# Substitutions in a minibinder against a Segniliparus DUF5130 protein

The target is a DUF5130 domain-containing protein from Segniliparus.

Target sequence: MSGDLVAHGERVPVVSTALDPEEPLTHLPFDIDQRVAVDDALVRATRDTGVQFSVRIGDLGADALAGAKQVFPHVPEAQRGVLIAISPNERKVVVVSGSGVERATEPVLQLGVAAATSVLSQAKGKARDSALVDATIAAIRVIASAIEPV

Starting binder: NNKVVEKSMSEEEILEFIKKILEEILDILKKKEGKVKDKDKKELKIAIDKIEVLYNKYKKLKKDSGASDKEIKEILENLFKALIKIIKLFLALQ

Predicted starting complex, target first:
Amino acid sequence: MSGDLVAHGERVPVVSTALDPEEPLTHLPFDIDQRVAVDDALVRATRDTGVQFSVRIGDLGADALAGAKQVFPHVPEAQRGVLIAISPNERKVVVVSGSGVERATEPVLQLGVAAATSVLSQAKGKARDSALVDATIAAIRVIASAIEPV
Amino acid sequence: NNKVVEKSMSEEEILEFIKKILEEILDILKKKEGKVKDKDKKELKIAIDKIEVLYNKYKKLKKDSGASDKEIKEILENLFKALIKIIKLFLALQ
């Protein structure tokens, strides 16, 4: 399977992709430009909204909802954050929002899921990793735009 | 307490989801009509009308099988832009 991508946005730009340093570099799931694109989207979304955005692309188990719920408490500032979790093998998109994010209403989260899903469904013939990056960025941008203060 | 949404959607399910979202937003706006500025009502109506046109065009293009991937991508991008605008206006009215 593709390796996991776990990334978190921060208010101050930093390297936000966390990989196990003991994993060989030959197992990196995405190239540097793809990882930079996701990091940039996360940093911008977090800065523009004041809400901590985090991403998990990788296996969530047979029950993607349960898997995302298990990941969510371990992301930074979970109670004031949004996690976008994509399970590529099952083609599942899960979005989790902390209770402290009042503007991340269910319709907002559903719109983010629909945006990511539409990108994945239109990716016929595209490389899998490119489609996953595009879908992730689409969900980030849709949710951030919807909750962004005026 | 946490809000969670899981979807594994076909293209048809995405379109039905968009329709459902629009219907829910229209219901809420109808209930709050007296609290909405005329300018915002006009902007919302324009966006809703645009989404309905784009939704119907998307459905037709997907059925005709002659549509290019570029045409479909452009329609979807415009649909999501209009949906974001409606949701932002709705959130500003809360």

All structures and binding outcomes here are computed, not measured.

1. What do the binder substitutions N2P and L91N do together? Loop residue N2 touches target F72 and hydrogen-bonds to the target's S99 backbone, while L91, in the third helix, rests against target R103. Prediction: computed binding goes up, and this design becomes the incumbent. P2 loses the hydrogen bond but meets target F72 and V96, and N91 makes only faint contacts. Proline's ring may suit that nonpolar patch, though neither substitution is tested alone.

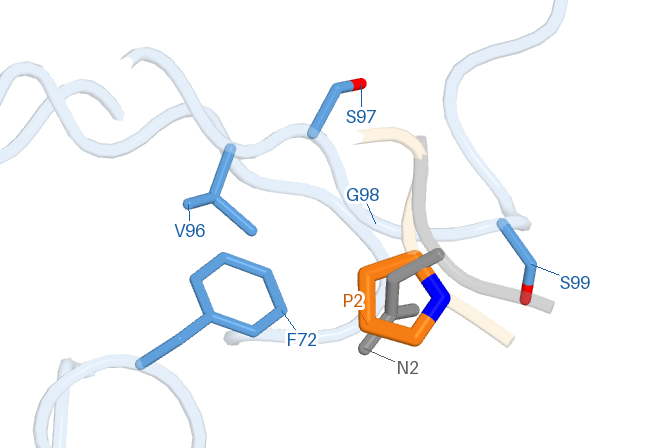
N2P beside target F72, V96 and S99, with the old side chain gray, the new one orange and target residues blue. Dashes in these pictures mark polar contacts in a single prediction; the text goes by what most predictions agree on, which may be fewer bonds.

2. How does K7I fare? The binder's K7, in a loop, pairs its backbone with target V93 and touches target V113. Prediction: the modelled interaction is about the same, so the incumbent stays. I7 loses the backbone pairing and only grazes the target, suggesting that this design depends little on that pairing.

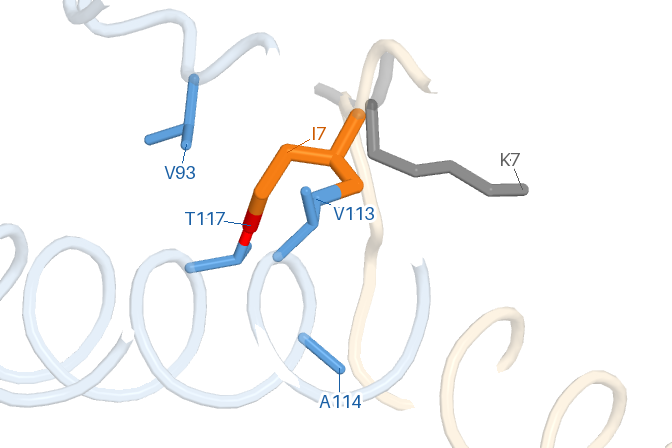
K7I near target V93, V113 and T117.

3. What happens with L76Q and F80L in the binder's third helix? L76 brushes target S118 and Q122, and F80 lies against target L111, A114, A115 and S118. Prediction: computed binding goes down, and the pair is dropped. No reliable bound arrangement emerges. A polar residue at 76 or a smaller one at 80 could loosen the nonpolar face, but the effects cannot be separated.

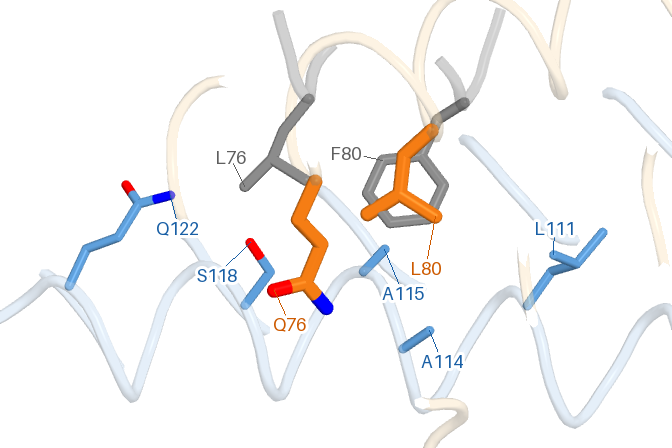
F80L and L76Q with target L111, A114, A115, S118 and Q122.

4. What about V5M with S8Q? The binder's strand residue V5 pairs with the backbone of target V95 and touches target L109, Q110 and V113. Its loop residue S8 meets target K92. Prediction: the modelled interaction gets weaker, and the incumbent stands. Both positions keep their contacts and M5 also reaches target E106, but binder K7 and M9 lose some of theirs. Either longer side chain may displace the loop.

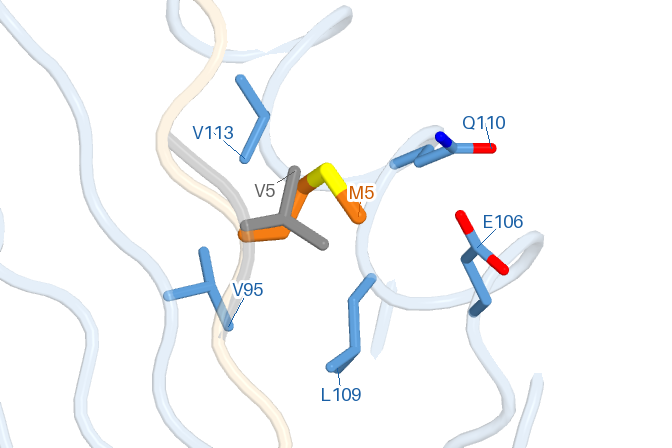
V5M among target V95, E106, L109, Q110 and V113.

5. What is the effect of E11Y? E11, in the binder's first helix, just grazes target S121. Prediction: computed binding falls, so glutamate stays. The complex cannot be modelled with confidence, leaving no contacts to explain the result. A bulky ring may fit this polar edge poorly.

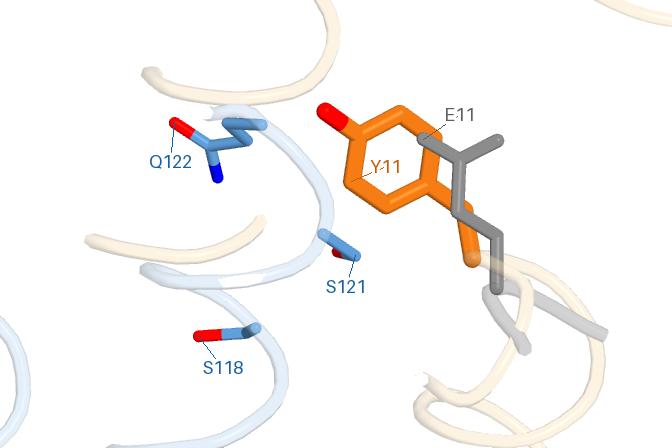
E11Y near target S118, S121 and Q122.

6. How do F17Y and I87W compare with the incumbent? F17, in the binder's first helix, touches target Q110 and A114, while I87, in its third, touches target L111. Prediction: the modelled interaction weakens, and neither is kept. The binder's placement becomes uncertain. The added hydroxyl or the much larger tryptophan may crowd the space between the helices.

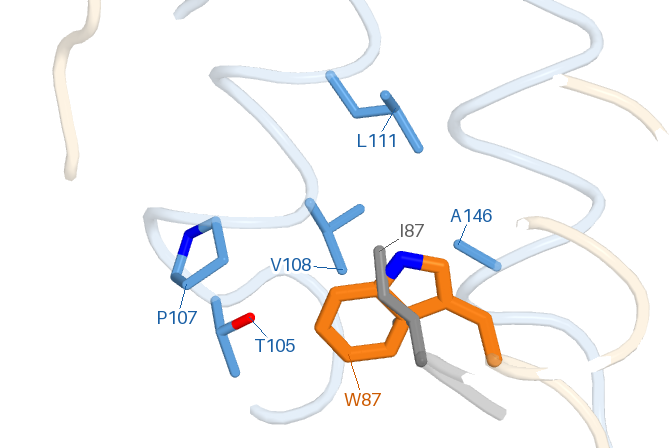
I87W beside target P107, V108, L111 and A146.

7. What follows from the charge reversal E6K? The binder's loop residue E6 touches target L65 and V94 and forms a salt bridge with target K92, but also lies near the target's acidic D63. Prediction: computed binding is essentially unchanged, and the incumbent remains. K6 retains only the contact with target L65. Losing an attraction and a repulsion together may roughly cancel out.

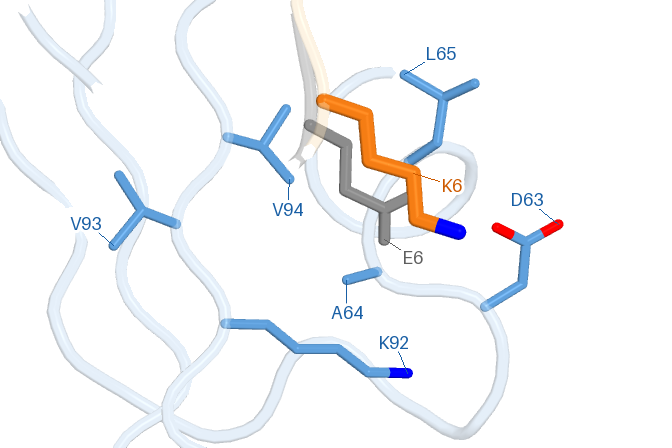
E6K with target D63, L65, K92 and V94.

8. What does I84V do? I84, in the binder's third helix, contacts target L111, V142, S145 and A146. Prediction: the modelled interaction gets stronger, and V84 joins the incumbent. Valine gives up target L111 and keeps the other three. A smaller side chain may let the helix settle more comfortably.

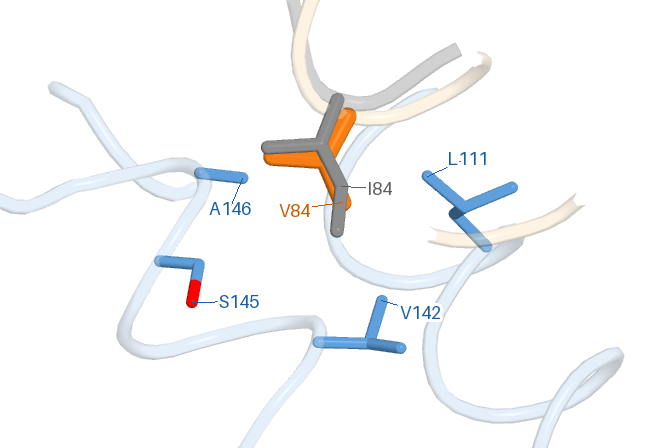
I84V facing target L111, V142, S145 and A146.

9. How does K88R fare, one helical turn along? The binder's K88 touches target A146 and hydrogen-bonds to the target's S145 backbone. Prediction: computed binding holds about level, so lysine stays. R88 adds a hydrogen bond to the backbone of target E148. Such bonds at an exposed edge compete with water, which may explain why it gains nothing evident.

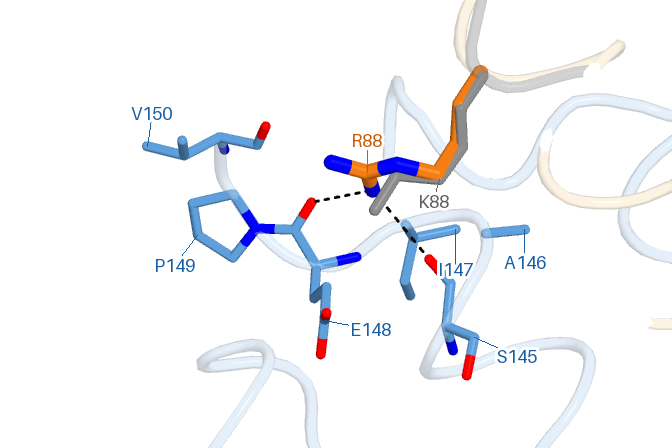
K88R beside target S145, A146 and E148.

10. What happens with N1S? The binder's first residue brushes target Q79 and S99. Prediction: the modelled interaction shows no real change, and the incumbent is retained. S1 grazes only target S99, so this end probably contributes little with either residue.

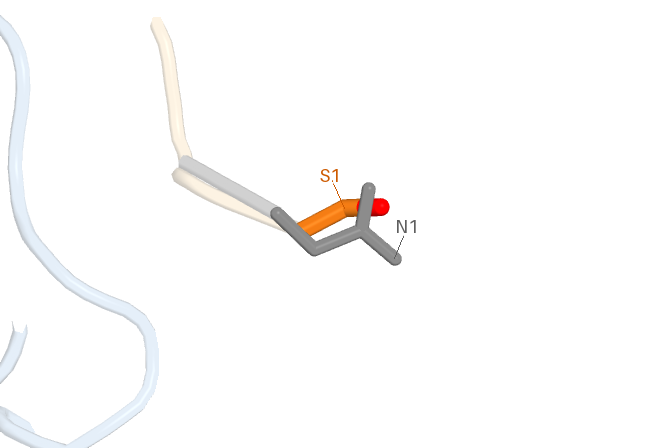
N1S, with no target residue close enough to be drawn.

11. What about E6D? In the current incumbent, the binder's E6 lies near target E106, another negative charge. Prediction: computed binding goes up, and D6 is carried forward. Aspartate touches target L65 and V94 and is no longer near that like charge, while several contacts shift along the binder's helices. Since lysine made no difference in an earlier background, shorter reach and local fit may matter more than charge alone.

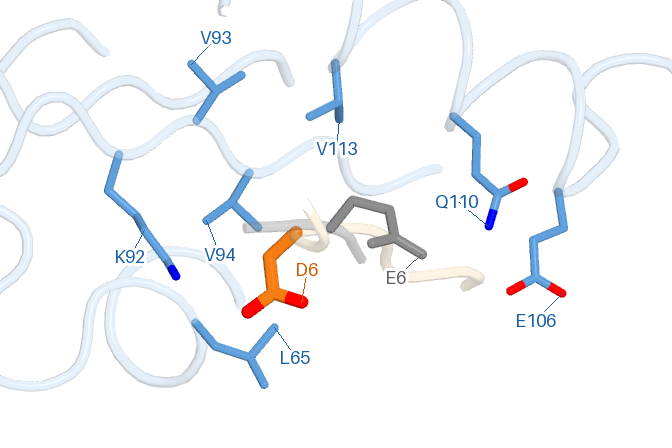
E6D with target L65, K92, V94 and E106.

12. What is the effect of V84A? The binder's V84 sits against target V142, S145 and A146. Prediction: the modelled interaction strengthens, making this the incumbent. A84 keeps those neighbours, binder I87 gains target A146, and binder F17 regains target L111, although contacts with target Q122 and D134 are lost. The trend from isoleucine through valine to alanine suggests a tight space, and alanine also favors helix formation.

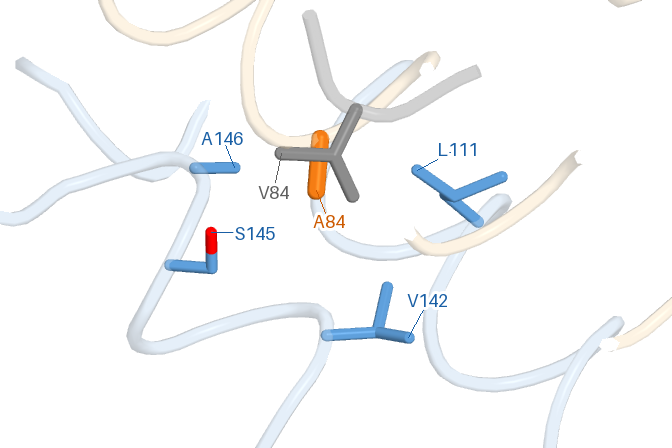
V84A facing target V142, S145 and A146.

13. How does V5A compare? The binder's V5 pairs with the backbone of target V95 and touches target E106, L109 and Q110. Prediction: computed binding rises, and A5 enters the incumbent. Alanine keeps all of these except target E106. Binder K3 gains contact with target A104, while binder V4 loses target K69. Less bulk may help the strand seat, consistent with the weaker design containing methionine here.

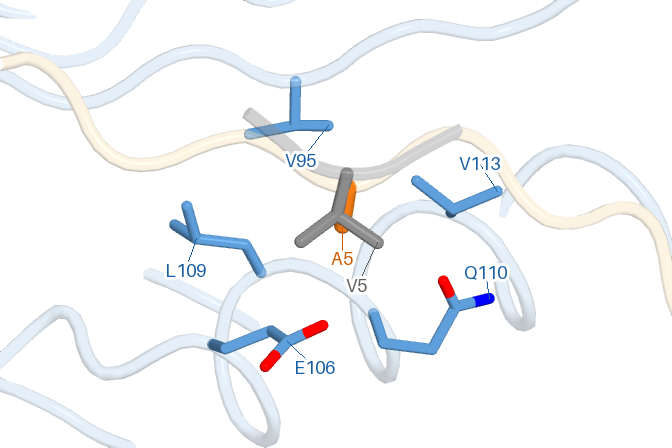
V5A among target V95, E106, L109 and Q110.

14. What does K7I do in this background? The backbone of the binder's K7 now hydrogen-bonds to target Q110. Prediction: the modelled interaction gets much weaker, so K7 stays. I7 touches target Q110 without that bond, and binder M9 loses its contact with the same residue. Branched isoleucine may disturb a loop shape that the design of trial 2, which tolerated it, did not rely on.

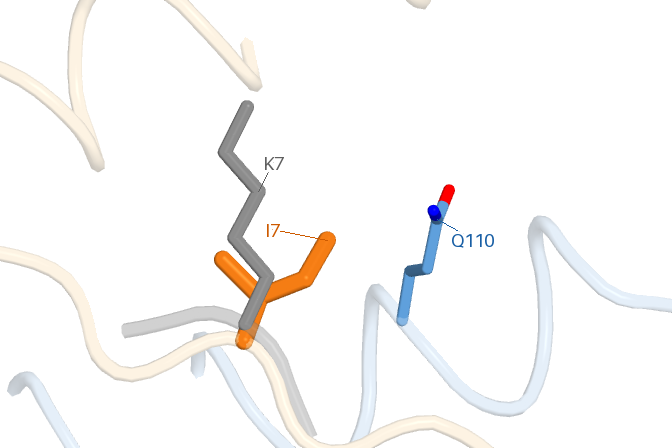
K7I beside target Q110.

15. What happens when K7I is combined with K20E? The binder's K7 has its backbone bond to target Q110, and K20, in the first helix, has no lasting target contact. Prediction: computed binding drops sharply, and both substitutions are discarded. The backbone bond again disappears, and E20 makes no persistent contact either. K7I alone causes a large loss, so it is the likely cause.

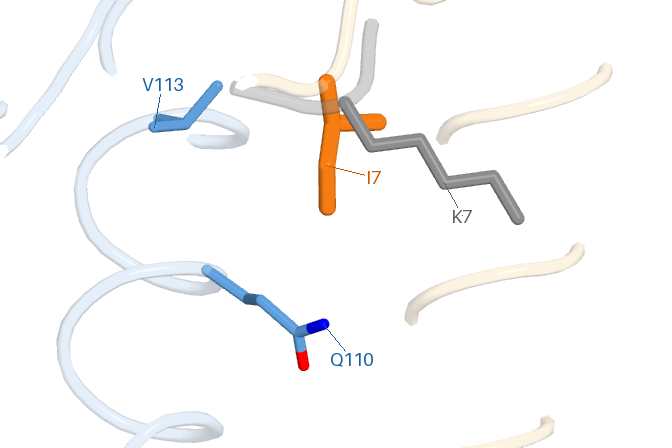
K7I near target Q110 and V113.

16. How do F80L and K88R fare together? The binder's F80 covers target L111, A114, A115 and S118. Its K88 now touches target V150 and forms a salt bridge with target E148. Prediction: the modelled interaction stays about the same, as does the incumbent. L80 loses only target S118, while R88 keeps the bridge and adds contact with target A146 and a hydrogen bond to the target's P149 backbone. Leucine's apparent tolerance points toward L76Q as the problem in trial 3, though the backgrounds differ and R88 could mask a loss.

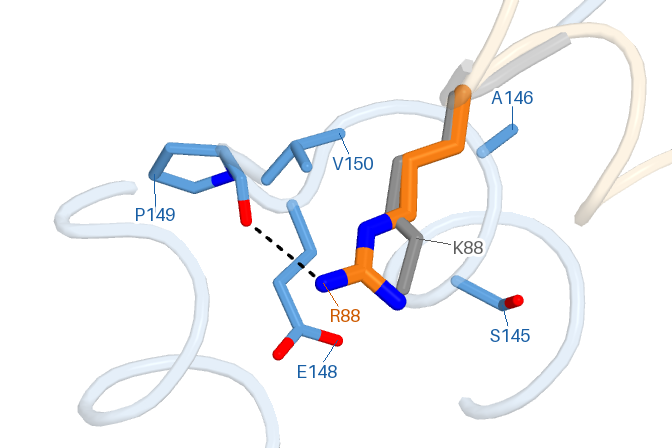
K88R with target A146, E148, P149 and V150.

The best design comes from trial 13 and carries N2P, V5A, E6D, I84A and L91N. Its computed binding is far stronger than the start's, and its interface is modelled with confidence.

Final binder: NPKVADKSMSEEEILEFIKKILEEILDILKKKEGKVKDKDKKELKIAIDKIEVLYNKYKKLKKDSGASDKEIKEILENLFKALAKIIKLFNALQ

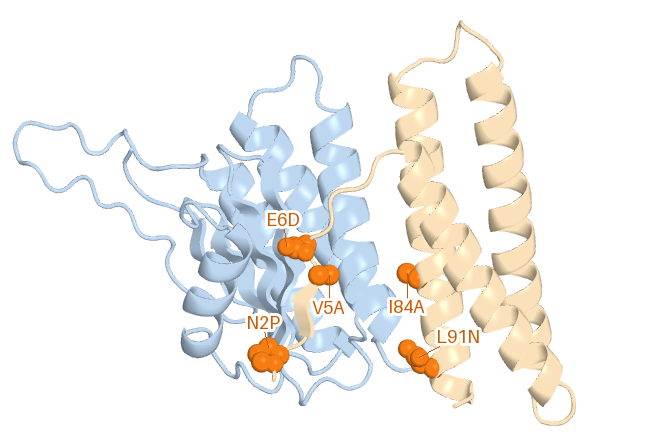
The final complex, with the target pale blue, the binder pale orange and side chains that differ from the start as orange spheres.

For this target, the predictions favor a short binder strand whose K3 and A5 pair by backbone with target S97 and V95. Binder P2 and V4 cover target F72, L65 and V96. Position 5 does best with a small side chain, position 6 with aspartate, and position 7 with the lysine whose backbone bonds to target Q110.

On the binder's helices, the predictions favor nonpolar residues at 14, 17, 80, 83 and 87, facing the target's V108, L111, A114 and A115, and alanine at 84 against target S145 and A146. At the edges, binder E11 bonds to target Q122, and either lysine or arginine at 88 pairs with target E148.

The predictions argue against bulk at binder position 84, tyrosine at 11 and, in the refined design, isoleucine at 7. The pairs V5M with S8Q, L76Q with F80L, and F17Y with I87W are also disfavored, although their individual effects remain unresolved.